# Fitting an antibody to a pyridoxamine 5'-phosphate oxidase-related protein

An aromatic ring on a protein surface invites a nonpolar partner, but covering it can strip water from the polar groups nearby, which then need new hydrogen bonds. That was the problem at this site on a bacterial pyridoxamine 5'-phosphate oxidase-related protein, where strands carry tryptophan, tyrosine and valine among charged side chains.

Target sequence: MSHSSHPPPRFRELSHDECAALLRRQHVGRLAYALHDRVWIEPIHYTYDDGWLVGRTSAGSKLATLAHNPWVALETDEIRDTFDWESVVVRGTFYRLKPHGNTVDRASYARALPLLRAIVPESLGPDDPVAFRDVLFHIHVDEMTGRAAAPPNAETDGEPASG

The binder was an antibody Fv, made of heavy and light variable domains.

Starting design: VH: EVQLVQSGAEVKKPGASVKVSCKASGYTFTLHPIHWVRQAPGQGLEWIGGISILFDFAIYRRKFQGRVTMTADTSTSTVYMELSSLRSEDTAVYYCARQKSSALDYWGQGTLVTVSS VL: DVQVTQSPSSLSASVGDRVTITCRSSQSIYSIYENNFFSWYLHKPGKAPQLLIYEDTKRASGVPDRFSGSGSGTDFTLTISSLQPEDFATYYCMQKEGTRATFGQGTKVEIK

Residues are numbered sequentially along each chain, not by an antibody scheme. All structures and binding outcomes here were computed, and none was measured at the bench.

## Round 1: heavy I51W and F57V

With heavy I51W and F57V applied, predicted binding was greatly reduced. In CDR-H2, F57 had rested against target W71 and R91, while I51 only grazed W71. The variant could not be placed reliably on the target. Losing the ring at 57 or forcing a bulky one in at 51 could have been responsible, and the starting design remained the current lead.

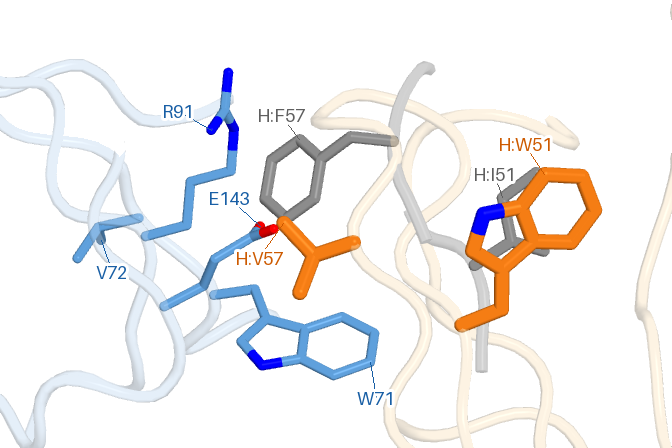
Heavy I51W and F57V, with old side chains in gray, new ones in orange, and target W71, V72, R91 and E143 in blue. The close-ups each come from a single predicted structure, whose polar contacts are dashed; the text goes by what most predictions agree on, which may be fewer bonds.

## Round 2: heavy F57W

Predicted binding by the heavy F57W variant surpassed that of the current lead. Tryptophan kept the packing against target W71 and R91, perhaps offering them a broader face. Elsewhere, light N35 gained a hydrogen bond to target H138, and light R100 a salt bridge to target E143. The substitution was carried forward.

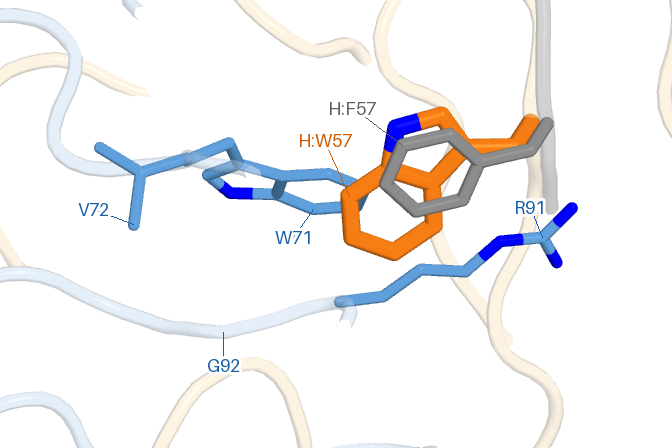
Heavy F57W beside target W71, V72, R91 and G92.

## Round 3: light S31D

The light S31D mutant was classified as affinity-enhancing in the prediction. This CDR-L1 serine had made no steady contact, whereas the aspartate formed a backbone hydrogen bond to target K98.

The antibody also shifted. Heavy L31 and P33 lost contacts with target N69, while heavy L31 and H32 engaged target D37, and heavy F55 traded target V39 for W71. The gain may therefore reflect the new seating more than the added charge itself. This variant became the current lead.

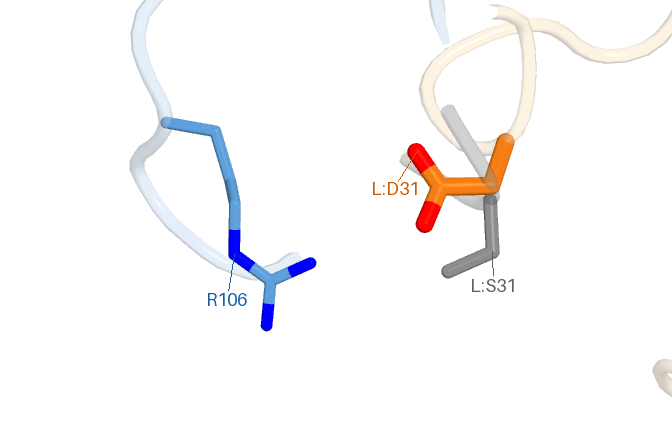
Light S31D near target R106, with the old binder laid onto the new pose.

## Round 4: heavy L31D and light D31Q

The model said heavy L31D with light D31Q weakened the interface. Heavy residue 31, in CDR-H1, exchanged packing against target D37 for a backbone hydrogen bond to N69. Light residue 31 moved its backbone hydrogen bond from target K98 to R111.

As the pose shifted, heavy H32 lost its bond to target D37, and heavy F55 left target W71 and V72, although other contacts formed. An acid placed near target D37 may have been repelled, but neither substitution was tested alone. Both were dropped.

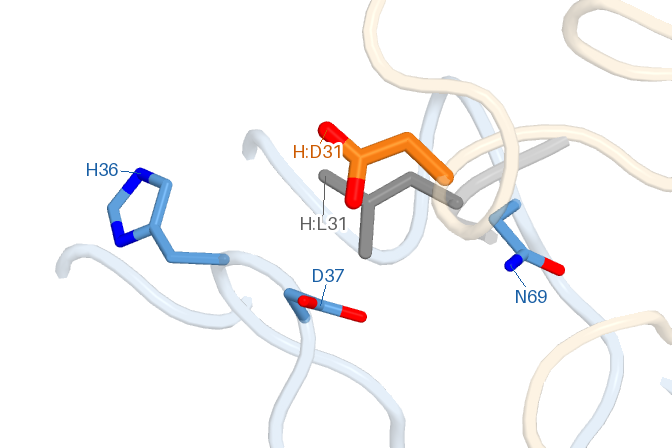
Heavy L31D near target H36, D37 and N69, with the old binder laid onto the new pose.

## Round 5: heavy W57F and light K96M

With heavy W57F and light K96M applied, modelled binding was enhanced. The restored phenylalanine met the same target residues as tryptophan had: W71, R91, G92 and D142. Light position 96, in CDR-L3, made no lasting contact before or after. Heavy I59 gained packing against target D142, and heavy Q99 lost a hydrogen bond to target N69.

These contacts offered no clear explanation. The smaller ring may have suited the shifted pose, or removing the lysine's charge may have settled the antibody's loops. Both substitutions were kept.

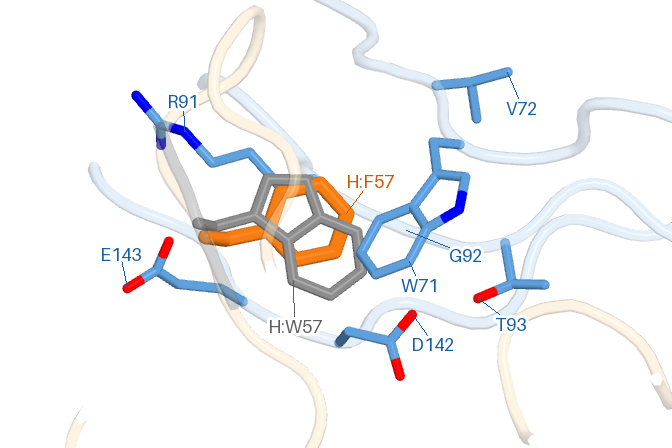
Heavy W57F among target residues including W71, R91, G92 and D142.

## Round 6: heavy L54I

Computed binding by the heavy L54I variant resembled that of the current lead. Both isomers lay against target V39, suggesting that this nonpolar CDR-H2 contact was insensitive to where the side chain branched. Leucine stayed.

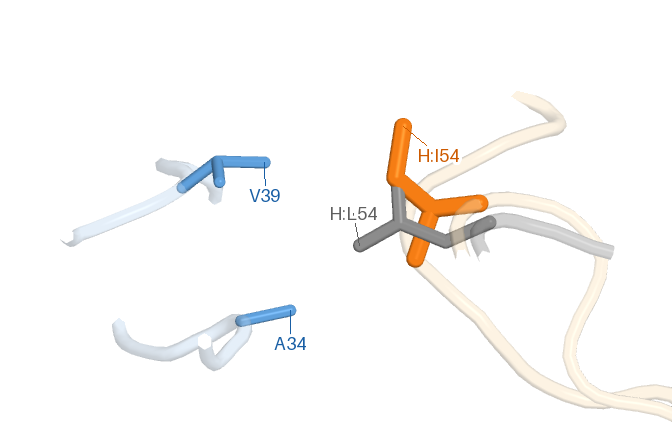
Heavy L54I beside target A34 and V39.

## Round 7: light I29E

Light I29E was classed as affinity-neutral in the prediction. Neither side chain at this CDR-L1 position held a target contact, which probably explains why so large a chemical change mattered so little. It was not adopted.

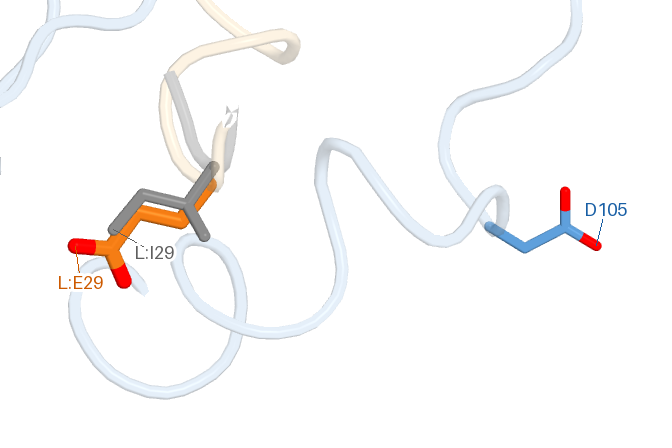
Light I29E with target D105.

## Round 8: heavy S101T

According to the model, heavy S101T left the interface about as strong as before. The CDR-H3 serine brushed target H68, and threonine brushed both H68 and N69. The extra methyl group apparently buried too little surface to help, and serine was retained.

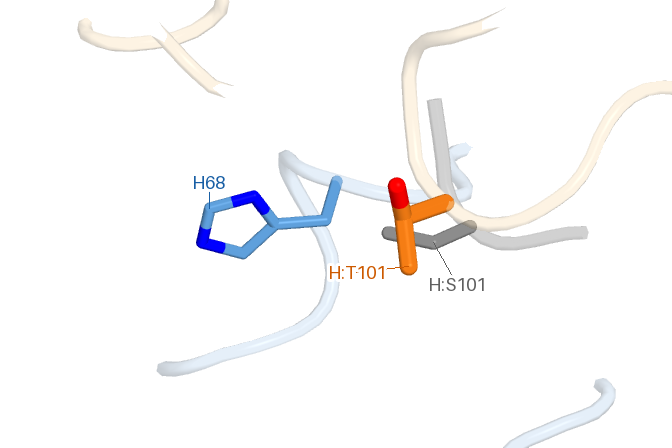
Heavy S101T beside target H68.

## Round 9: heavy H35Y

With heavy H35Y applied, predicted binding was maintained. Tyrosine turned a glancing CDR-H1 contact with target W71 into real packing, but this brought no evident benefit. The current lead was unchanged.

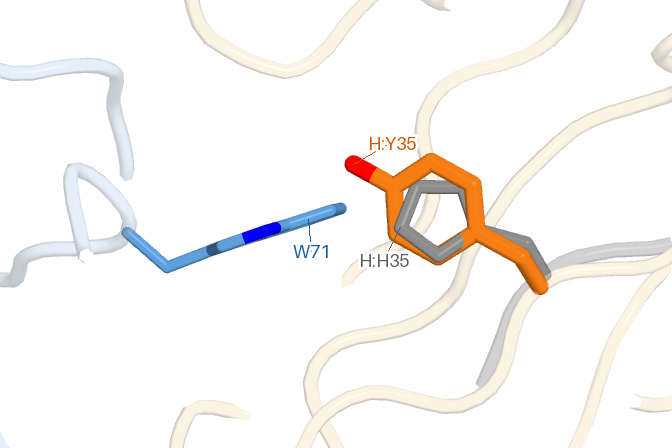
Heavy H35Y beside target W71.

## Round 10: heavy S52N

The heavy S52N variant was expected to bind much like the current lead. Serine and asparagine both sat against target W71, so this CDR-H2 position seemed to have room for a slightly larger polar group. Serine stayed.

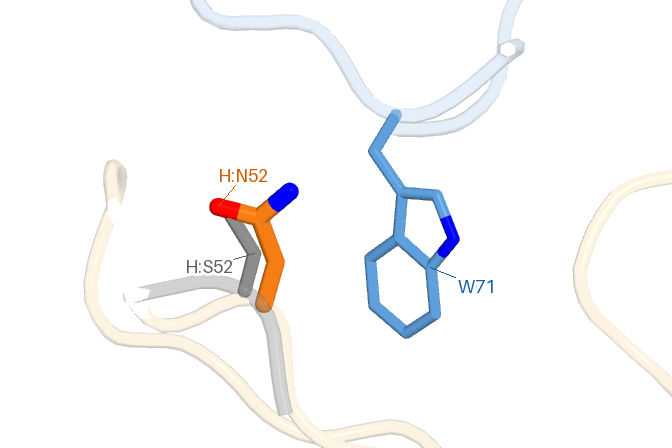
Heavy S52N next to target W71.

## Round 11: light T99V

The computed classification for light T99V was affinity-neutral. In CDR-L3, threonine had packed against target W71 and T93 and hydrogen-bonded to T93. Valine, similar in shape but lacking the hydroxyl, leaned on target P70 and W71. Nonpolar contact may have offset the lost bond. The substitution was not kept.

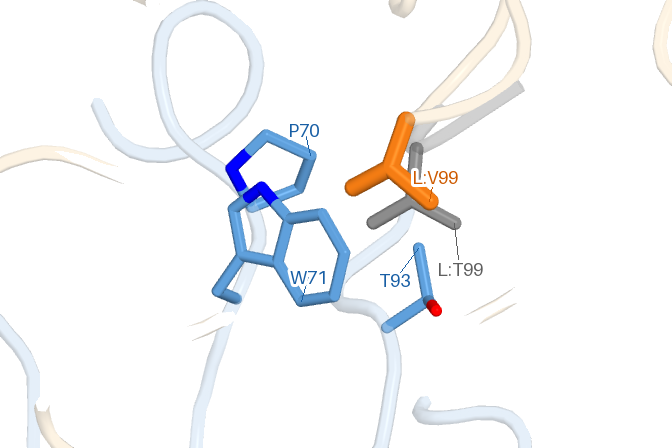
Light T99V with target P70, W71 and T93.

## Round 12: heavy H32N

The model indicated that heavy H32N preserved the strength of the interface. The CDR-H1 histidine's hydrogen bond to target D37 disappeared, and asparagine found no steady replacement. That bond was probably worth little, perhaps because water could serve the aspartate equally well. Histidine remained.

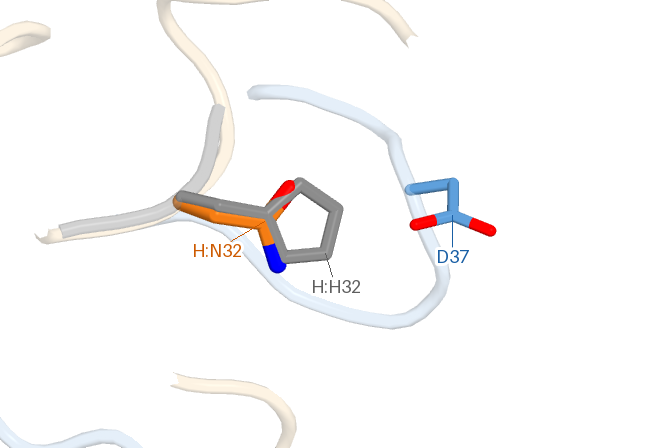
Heavy H32N near target D37.

## Round 13: heavy G50T

With heavy G50T applied, predicted binding was reduced. Glycine in CDR-H2 had only skimmed target W71. Threonine pressed against that ring, and heavy Q99 lost its hydrogen bond to it. The added side chain plausibly crowded the tryptophan and disturbed the bond's geometry. The current lead kept glycine.

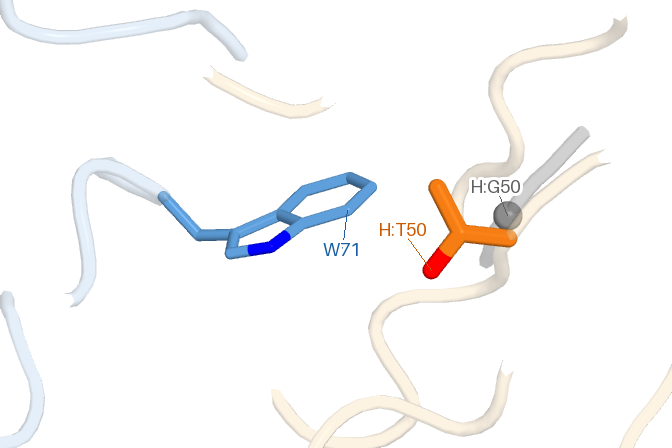
Heavy G50T beside target W71.

## Round 14: heavy I51F

Modelled binding by the heavy I51F variant was close to that of the current lead. Both residues made only marginal contact with target W71, and isoleucine stayed. Tolerance of a ring here hints that F57V contributed to the loss in round 1, though tryptophan is larger and the surrounding design had changed.

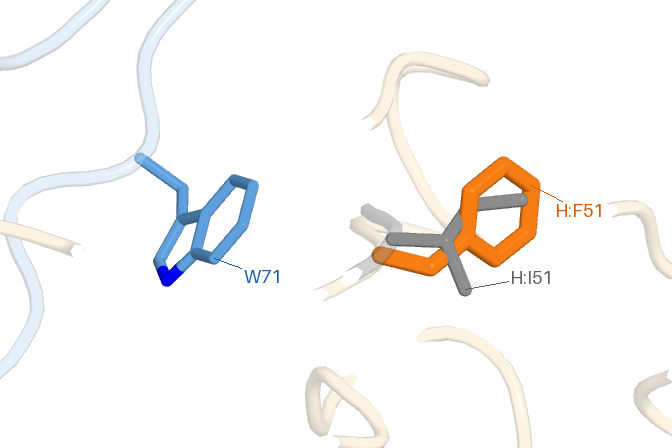
Heavy I51F with target W71.

## Round 15: light E97R

Light E97R fell into the affinity-neutral class, as computed. The CDR-L3 glutamate had lightly touched target Y95, while arginine held no contact. Light Q27 and I29 gained packing against target R111, and light D31 formed a salt bridge with it. Why these additions brought no gain was unclear, and the substitution was set aside.

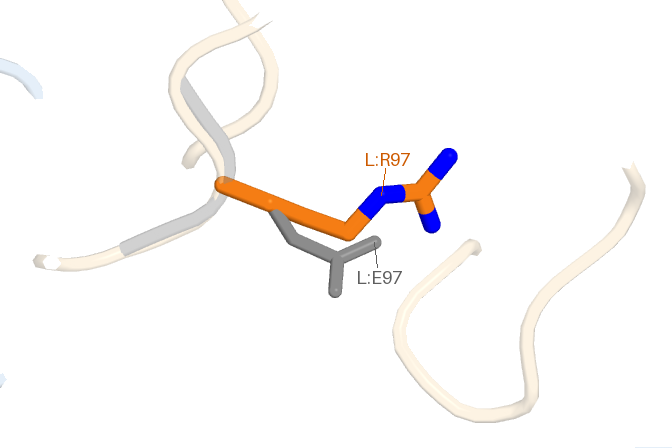
Light E97R, with the old binder laid onto the new pose and no target residue close enough to draw.

## Round 16: heavy L31W and P33Y

The model said heavy L31W with P33Y severely weakened the interface. L31 had lain against target D37 and P33 against target W71, but the variant had no dependable pose to compare. The large rings may have overfilled the space, or losing proline may have reshaped CDR-H1. Neither substitution could be blamed alone, and both were discarded.

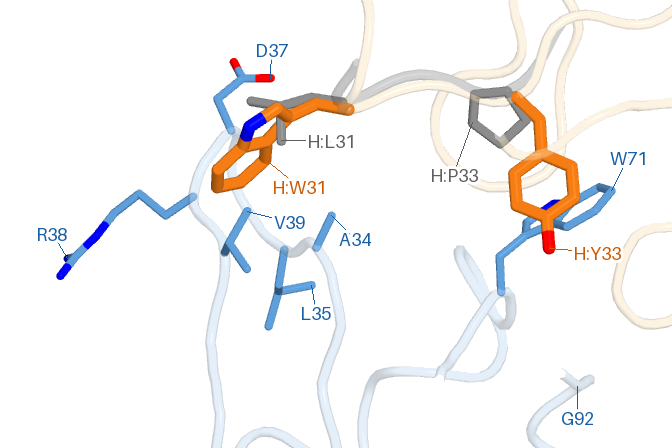
Heavy L31W and P33Y laid onto the earlier design's pose, near target residues including D37, V39 and W71.

## The final design

The best design came from round 5, and its predicted binding was far better than the start's, with a confidently modelled interface. Because heavy position 57 had returned to phenylalanine, it differed only by light S31D and K96M.

Final design: VH: EVQLVQSGAEVKKPGASVKVSCKASGYTFTLHPIHWVRQAPGQGLEWIGGISILFDFAIYRRKFQGRVTMTADTSTSTVYMELSSLRSEDTAVYYCARQKSSALDYWGQGTLVTVSS VL: DVQVTQSPSSLSASVGDRVTITCRSSQSIYDIYENNFFSWYLHKPGKAPQLLIYEDTKRASGVPDRFSGSGSGTDFTLTISSLQPEDFATYYCMQMEGTRATFGQGTKVEIK

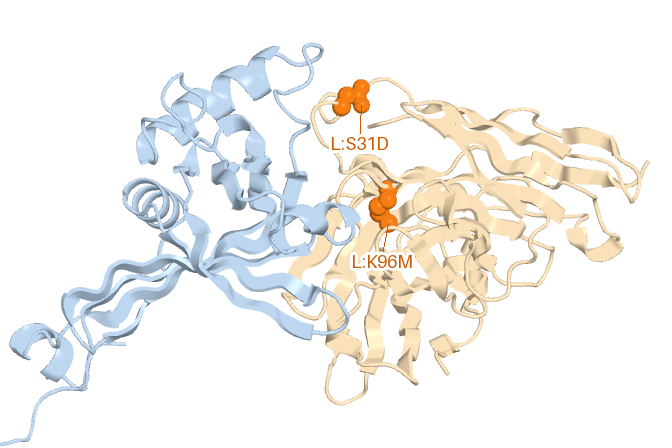
The final complex, with the target in pale blue, the binder in pale orange, and light S31D and K96M as orange spheres.

## What this target wants

The predictions favored a close but uncrowded enclosure of target W71, formed by heavy P33, S52, F55, F57 and I59 and light T99, with a hydrogen bond from heavy Q99. They supported an aromatic ring at heavy 57 and glycine over threonine at heavy 50. Similar side chains were interchangeable at heavy 52 and 54 and light 99.

CDR-L1 carried the other main patch, along target F94 to K98. Light Y30 and Y33 supplied aromatic packing, D31, I32, E34 and N35 made hydrogen bonds involving backbone, and E34 paired with target R96. The favored design had aspartate at light 31 and methionine at light 96, although the methionine's own contribution was never isolated.

The predictions argued against paired bulky rings at heavy 31 and 33, tryptophan at heavy 51 with valine at 57, and aspartate at heavy 31 with glutamine at light 31. Extra contact with target W71 was not enough by itself to improve predicted binding.